# Designing a minibinder for a ketosteroid isomerase-like protein

The starting design is a 94-residue minibinder that rests two helices against its target, a ketosteroid isomerase-like protein from Maricaulaceae. All structures and binding effects described here are calculated, and none has been measured.

Target sequence: MSAILAALILVAQPASDATLHDTISALDAAMFEAFNSCDGEEFGTFIAEDIEFYHDLDGLNRDRDSLIQAVNTSICGNFRRQLTPGSIEVWPLPGYGAIESGWHAFINYGADEPHGQGRFLHIWRQDEDGWKITRIVSYDHGPFDGAGR

Starting design: SEEEEARRKALEEAQWRVQEYFNRLLSRAAQAVQNPEEEAIFKQLKALVQEYKKKIDKAKSVEEVLELFDEFVDKSPLPKSPYPGVIETEILPP

The predicted pose of the binder on its target:
């Protein structure tokens, strides 16, 4: 077997579960840093063209531009997203990418405590030039109480 | 006590429902903007929402939440009817 073929095989293999968890956790953190900083342009770099966003209180949104615009308009200055520490779970999707799930809370600007919480599921696709989120499912929304564990 | 816990949970539920209503209202209003006049109305609405979110966060009772929501509706730059699809009746009792 040539060294070129061996290198190609190694590069094509998916990361281990622990390495994948670190990768997806870092992507989640970076995407929501942009969200929390009113940076729709940076937020958009994580969002696939074929995004579908399912929200249990709002339904399906497939409009990528509206999701990005929301970060700069309706969300900016109104609330922030806070990941629940330790809640991220990640599963590989061989040949495609990864599934990410967890909990997060929502905090109004100027508030000491979150007002609400919910669960999320993200589908990440690994493209040649990086990772893109293709599906967002936000569900089980309710008042914040910290018991979502 | 059980009564204090029930009042606390009822207050948290009312606060959450109004906060969710506000977030969905702003999201739909932002998507509806098509011209500078509508953009100005959206900015007025957003500022009012931000003000009332702070007041709702500090409310001490469900009655106060409802009073604050009524004040918001009275001051809103929008028509008294909500946008289509807004579930106002689920936030406030009849």
């Amino acid at each position: 077997m040539s060294a070129i073929l061996a290198a190609l095989i190694l590069v094509a293999q998916p990361a281990s579960d622990a390495t994948l968890h670190d990768t997806i956790s870092a992507l989640d953190a970076a995407m929501f840093e942009a969200f929390n900083s009113c940076d729709g342009e940076e937020f958009g770099t994580f969002i696939a063209e074929d995004i579908e966003f399912y929200h249990d209180l709002d339904g399906l949104n497939r409009d990528r531009d509206s999701l990005i615009q929301a970060v700069n308009t309706s969300i900016c200055g109104n609330f922030r997203r806070q990941l629940t520490p330790g809640s991220i779970e990640v599963w590989p999707l061989p040949g495609y990418g990864a599934i990410e799930s967890g909990w997060h809370a929502f905090i109004n600007y100027g508030a000491d405590e979150p007002h609400g919480q919910g669960r999320f599921l993200h589908i990440w696709r690994q493209d040649e030039d990086g990772w893109k989120i293709t599906r967002i499912v936000s569900y089980d929304h309710g008042p914040f109480d910290g018991a979502g564990r | 006590s059980e009564e204090e816990e029930a009042r606390r949970k009822a207050l948290e539920e009312a606060q959450w429902r109004v906060q969710e209503y506000f977030n969905r209202l702003l999201s739909r209003a932002a998507q509806a903007v098509q011209n500078p006049e509508e953009e100005a109305i959206f900015k007025q609405l957003k500022a009012l929402v931000q003000e009332y979110k702070k007041k709702i966060d500090k409310a001490k009772s469900v009655e106060e939440v409802l009073e604050l929501f009524d004040e918001f509706v009275d001051k809103s730059p929008l028509p008294k009817s909500p946008y289509p699809g807004v579930i106002e009746t689920e936030i406030l009792p009849p």

On the binder's first helix, Trp16 lies among the target's Leu57, His115 and residues 141 to 143, while Arg24 and Arg28 pair with the target's Asp58. The second helix meets the target around Thr73 to Gly77 and at Asn108.

Each candidate is made from the best design so far, called the reference, and compared with it. Edited positions always belong to the binder.

## The first helix and its neighbors

What happens on changing tryptophan 16 to histidine and serine 27 to valine?

Predicted binding is much weaker, and the candidate has no reliable placement. Trp16 covers the target's Leu57, His115, His141, Gly142 and Pro143 and hydrogen-bonds to the Gly142 backbone, whereas Ser27 only grazes the target's Ser74. A smaller, more polar histidine probably covers that patch poorly, though valine may share the blame.

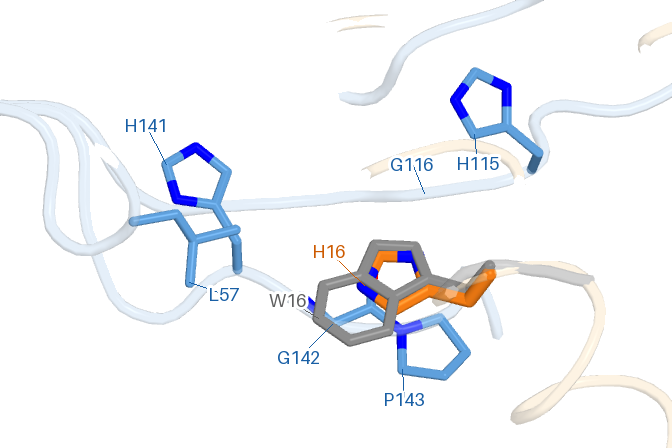
Tryptophan 16 to histidine, overlaid on the reference pose near the target's Leu57, His115 and Pro143, with the old side chain gray, the new one orange and target residues blue. The close-ups each come from a single predicted structure, whose polar contacts are dashed; a bond that most other predictions lack is treated as absent in the text.

How does glutamate 12 to phenylalanine fare alongside arginine 24 to isoleucine?

The modelled interface deteriorates sharply, and the binder sits differently. Glu12 only brushes the target's Pro143, and Phe12 finds no lasting partner. Arg24 lies against the target's Leu57 and Asp58, forming a salt bridge with the latter; Ile24 ends up by the target's Arg119, Tyr139 and Asp140. Losing the charge pair may help dislodge the binder.

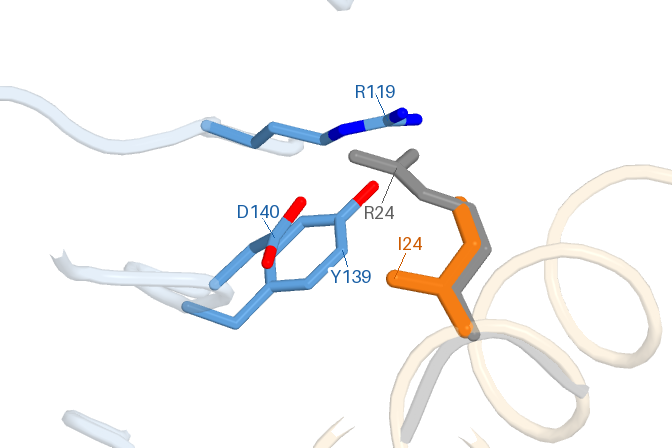
Arginine 24 to isoleucine by the target's Arg119, Tyr139 and Asp140, with the reference overlaid on the candidate's pose.

What if arginine 24 to isoleucine comes with alanine 30 to aspartate?

This pair is expected to hurt badly, leaving the binder's position uncertain. The salt bridge from position 24 is again impossible, and a carboxylate replaces a methyl group that skims the target's Thr73 and Ser74. Either edit could be responsible.

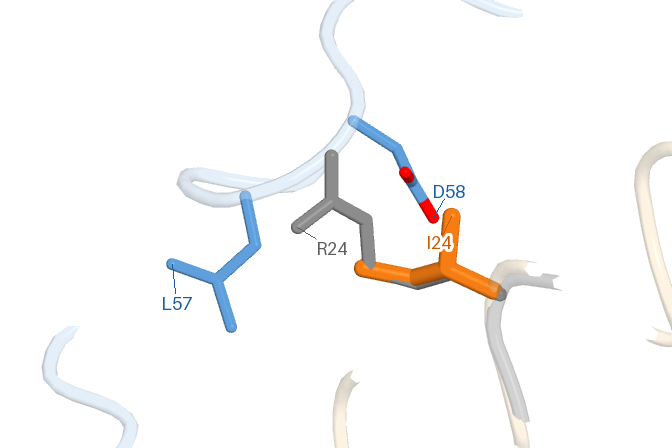
Arginine 24 to isoleucine, overlaid on the reference pose beside the target's Leu57 and Asp58.

What comes of tryptophan 16 to phenylalanine with aspartate 57 to glutamate?

The combination is predicted to be strongly deleterious, with no trustworthy pose. Phenylalanine is aromatic but lacks tryptophan's breadth and the ring NH that can donate a hydrogen bond to the target's Gly142. The binder's Asp57 has only marginal contact with the target's Asn108 and Ala111, yet its lengthening cannot be assumed harmless.

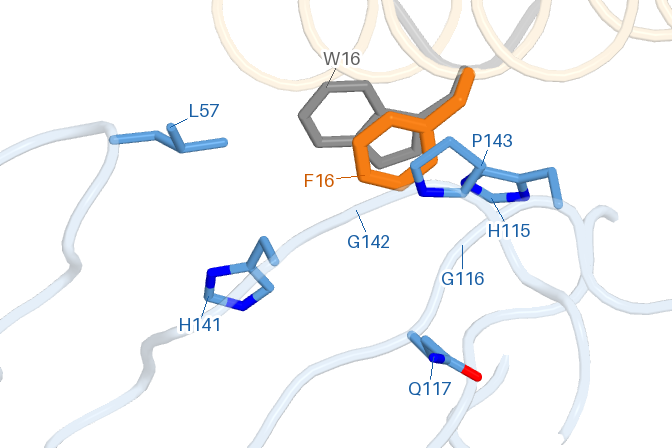
Tryptophan 16 to phenylalanine, overlaid on the reference pose near the target's Leu57, His115 and Pro143.

What does alanine 30 to lysine do alone?

It makes predicted binding far weaker, and no convincing complex forms. Ala30 sits just within reach of the target's Thr73 and Ser74. Such a large effect suggests that this spot has little room for a long or charged side chain, which would also fit the aspartate candidate.

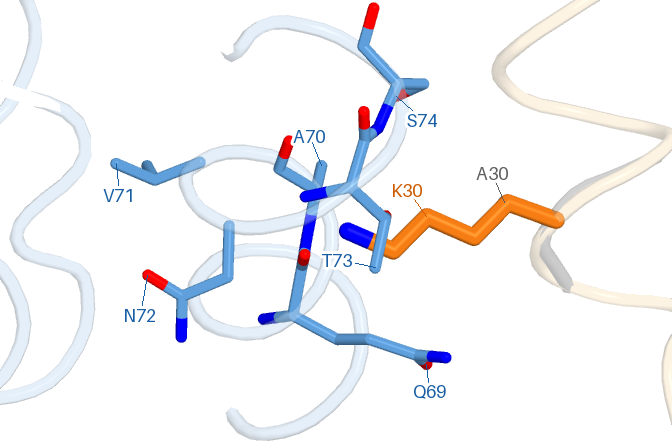
Alanine 30 to lysine, overlaid on the reference pose along the target's Gln69 to Ser74.

How does the binder respond to arginine 24 to tyrosine plus aspartate 57 to glutamate?

The modelled interface deteriorates severely, and the placement becomes unreliable. Tyrosine could in principle lie against the target's Leu57, but it offers Asp58 no positive charge. The accompanying Glu57, at a position near the target's Asn108, keeps the cause ambiguous.

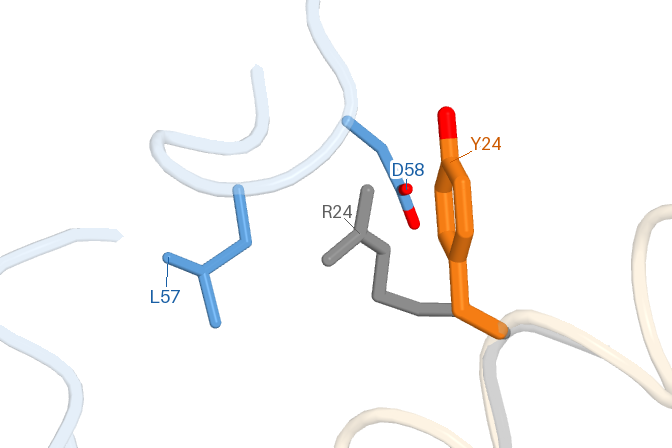
Arginine 24 to tyrosine, overlaid on the reference pose beside the target's Leu57 and Asp58.

## The second helix and its neighbors

What follows from tryptophan 16 to serine and lysine 46 to serine?

Together they are expected to hurt greatly, and the binder finds no dependable position. Serine offers almost none of Trp16's packing surface. It is also probably too short to replace Lys46, which hydrogen-bonds to the backbone of the target's Thr73 and Cys76.

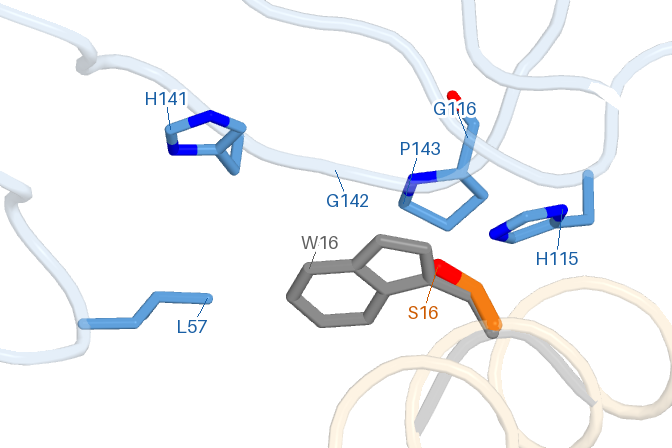
Tryptophan 16 to serine, overlaid on the reference pose near the target's Leu57, His115 and Pro143.

What is the effect of phenylalanine 42 to serine?

This single edit is predicted to be highly deleterious, leaving the pose in doubt. Phe42 presses against the target's Thr73, whose methyl group suits a nonpolar partner. Serine presumably leaves a gap there, and it may also loosen the binder's own helical packing.

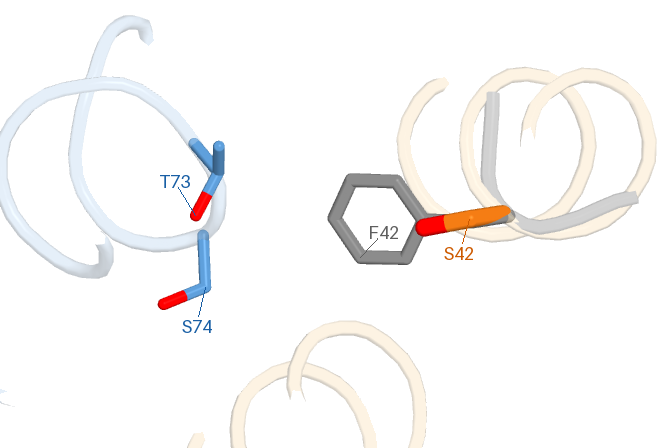
Phenylalanine 42 to serine, overlaid on the reference pose by the target's Thr73 and Ser74.

And lysine 54 to isoleucine?

Predicted binding is weaker, though the drop is less severe. Both side chains merely brush the target's Tyr109, so local contacts do not explain the result. Elsewhere, the binder's Arg24 stops packing against the target's Asp58, which may reflect an indirect shift.

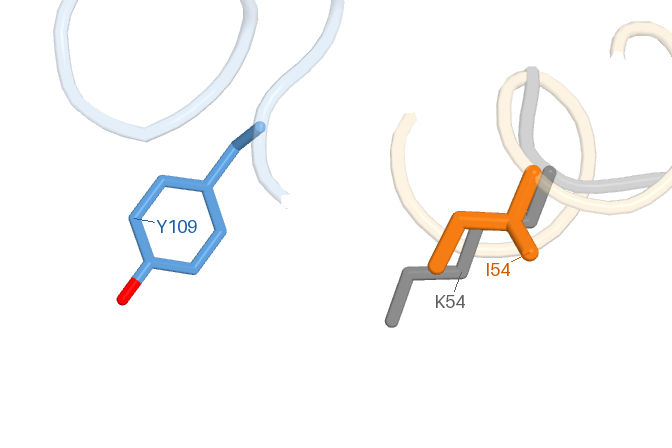
Lysine 54 to isoleucine near the target's Tyr109.

Where do lysine 46 to arginine and lysine 53 to glutamate lead?

The modelled interface deteriorates markedly, with no credible placement. Arginine keeps the charge at position 46 but presents different geometry to the backbone of the target's Thr73 and Cys76. Lys53 lies against the target's Asn108 and hydrogen-bonds to it, while glutamate reverses the charge and cannot act as a donor. Neither edit is tested alone.

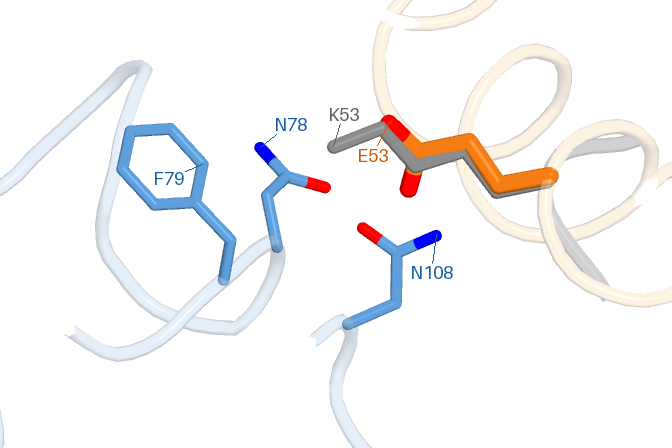
Lysine 53 to glutamate, overlaid on the reference pose near the target's Asn78, Phe79 and Asn108.

What about arginine 24 to tyrosine with phenylalanine 42 to tyrosine?

Predicted binding falls steeply, and the pose is again uncertain. Position 24 gives up its charge pair with the target's Asp58, and the ring facing the target's Thr73 gains a hydroxyl. Every candidate lacking Arg24 fares poorly, although each carries a second edit.

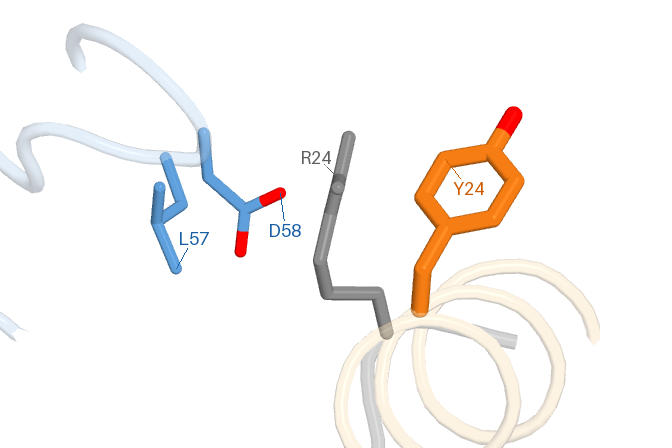
Arginine 24 to tyrosine, overlaid on the reference pose with the target's Leu57 and Asp58.

## Along the face of the first helix

How do glutamine 19 to phenylalanine and serine 27 to aspartate perform?

They are expected to hurt considerably. The binder shifts to another pose, where neither new residue holds a contact. Phenylalanine cannot reproduce Gln19's hydrogen bond to the target's Asn108, and it does not take over the packing against His115. Aspartate adds a charge where Ser27 skims the target's Ser74, which may also be unfavorable.

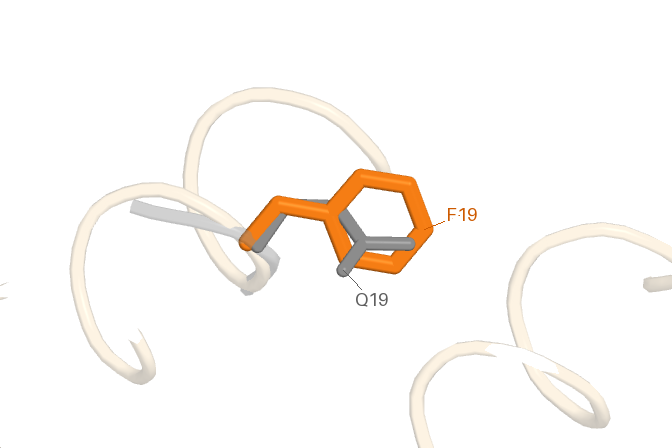
Glutamine 19 to phenylalanine, with the reference overlaid on the candidate's pose.

What results from glutamine 19 to asparagine and glutamine 31 to asparagine?

The modelled interface improves, and this candidate replaces the starting design as the reference. Asn19 keeps the hydrogen bond to the target's Asn108 but no longer packs against His115. Position 31 trades light contact with the target's Asn61 and Ser66 for light contact with Ser66 and Gln69. Shorter amides may have less flexibility to lose on binding, but the contacts offer no clear explanation.

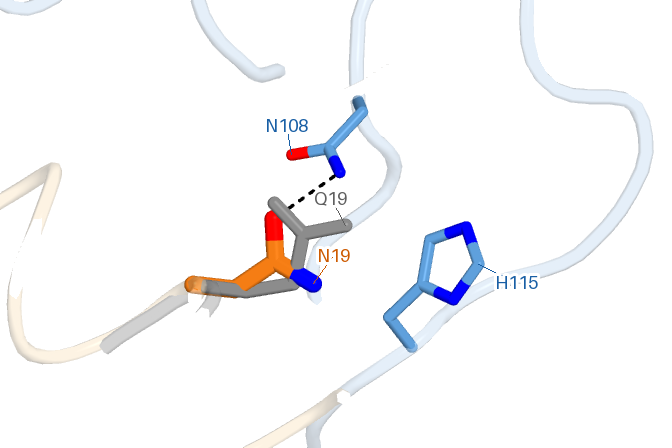
Glutamine 19 to asparagine beside the target's Asn108 and His115.

What does glutamate 20 to arginine bring?

This edit is predicted to be beneficial and is carried forward with the two asparagines. Both side chains rest against the target's Leu57, and the binder's Arg24 regains its salt bridge to the target's Asp58. Replacing a negative charge with a positive one near that aspartate probably relieves repulsion while preserving the packing.

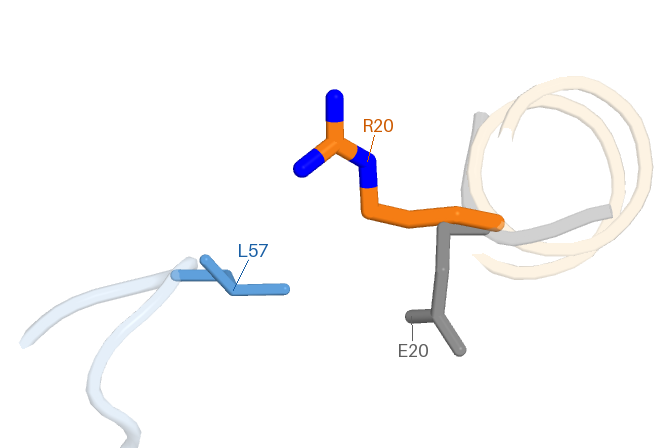
Glutamate 20 to arginine beside the target's Leu57.

How does glutamate 12 to alanine do together with serine 27 to phenylalanine?

Predicted binding is stronger, so both edits join the reference. Ala12, like the glutamate, only grazes the target's Pro143. Phe27 goes beyond serine's faint contact with Ser74 to pack against the target's Ser66 and Ala70, whose small side chains plausibly leave room for a ring. The binder's Glu13, Arg24 and Lys53 also gain packing against the target's Pro143, Asp58 and Asn78, respectively. The ring is an appealing explanation, but its contribution is not isolated.

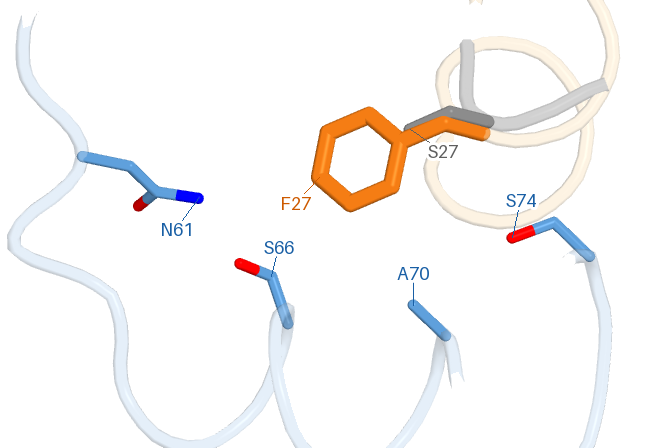
Serine 27 to phenylalanine among the target's Asn61, Ser66, Ala70 and Ser74.

What happens with arginine 8 to valine and leucine 26 to phenylalanine?

The modelled interface deteriorates substantially, and neither edit is kept. Position 8 has no stable target contact either way. Phe26 retains leucine's packing against the target's Ser74 and adds Asn78. However, the binder's Arg20 loses a salt bridge to the target's Asp58, Arg24 stops packing on that residue, and Phe27 comes away from Ser66. The larger ring may push the helix out of place.

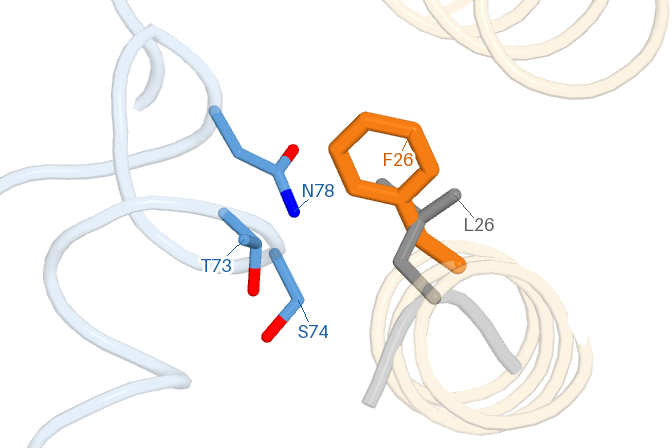
Leucine 26 to phenylalanine near the target's Thr73, Ser74 and Asn78.

What is the effect of phenylalanine 27 to glutamine with lysine 46 to valine?

The pair is expected to hurt, and the reference stands. Gln27 gives up the packing against the target's Ser66 and Ala70 and only brushes Ser74. Val46 loses the backbone hydrogen bonds to the target's Thr73 and Cys76. New contacts from the binder's Leu26 and Lys53 to the target's Asn78 apparently do not compensate.

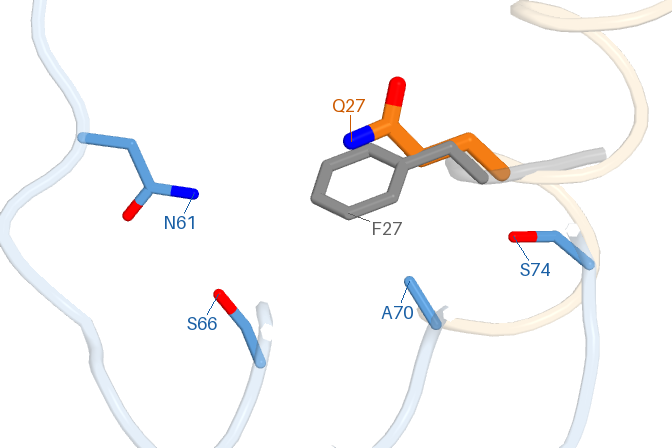
Phenylalanine 27 to glutamine among the target's Asn61, Ser66, Ala70 and Ser74.

## The interface as a whole

The best design carries glutamate 12 to alanine, glutamine 19 to asparagine, glutamate 20 to arginine, serine 27 to phenylalanine and glutamine 31 to asparagine. Its predicted binding is far stronger than the starting design's, and its interface is modelled with confidence.

Final design: SEEEEARRKALAEAQWRVNRYFNRLLFRAANAVQNPEEEAIFKQLKALVQEYKKKIDKAKSVEEVLELFDEFVDKSPLPKSPYPGVIETEILPP

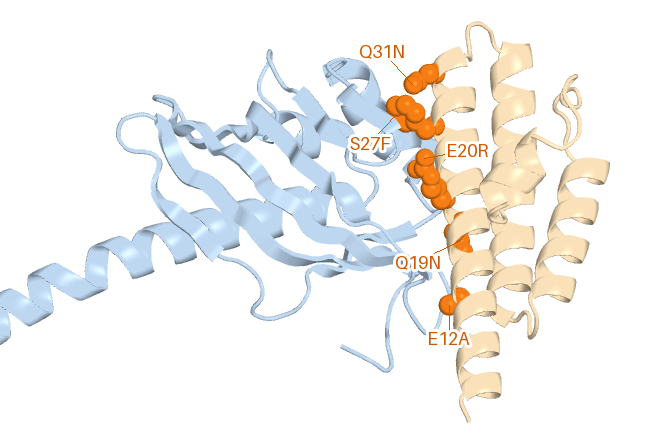
The final complex, with the target pale blue, the binder pale orange and side chains that differ from the start as orange spheres.

The predictions favor tryptophan at binder position 16, spanning the target's Leu57 and residues 141 to 143, and arginines at 20 and 24, both paired with the target's Asp58 in the final model. They favor phenylalanine at 27 over the target's Ser66 and Ala70, and at 42 against Thr73, with leucine retained at 26 and a small alanine at 30.

Hydrogen bonds complete the modelled interface. The binder's Asn19, Lys53 and Asp57 engage the target's Asn108, while Asn23 and Lys53 reach Asn78, and Asn31 reaches Gln69. The binder's Lys46 and Gln50 bind the target's backbone at Thr73, Cys76 and Gly77.

Single edits argue against lysine at 30, serine at 42, isoleucine at 54 and a return to glutamate at 20. Paired edits suggest, less firmly, that a design should avoid shrinking Trp16, removing Arg24's charge, placing a ring at 19 or 26, or replacing Lys46 or Lys53.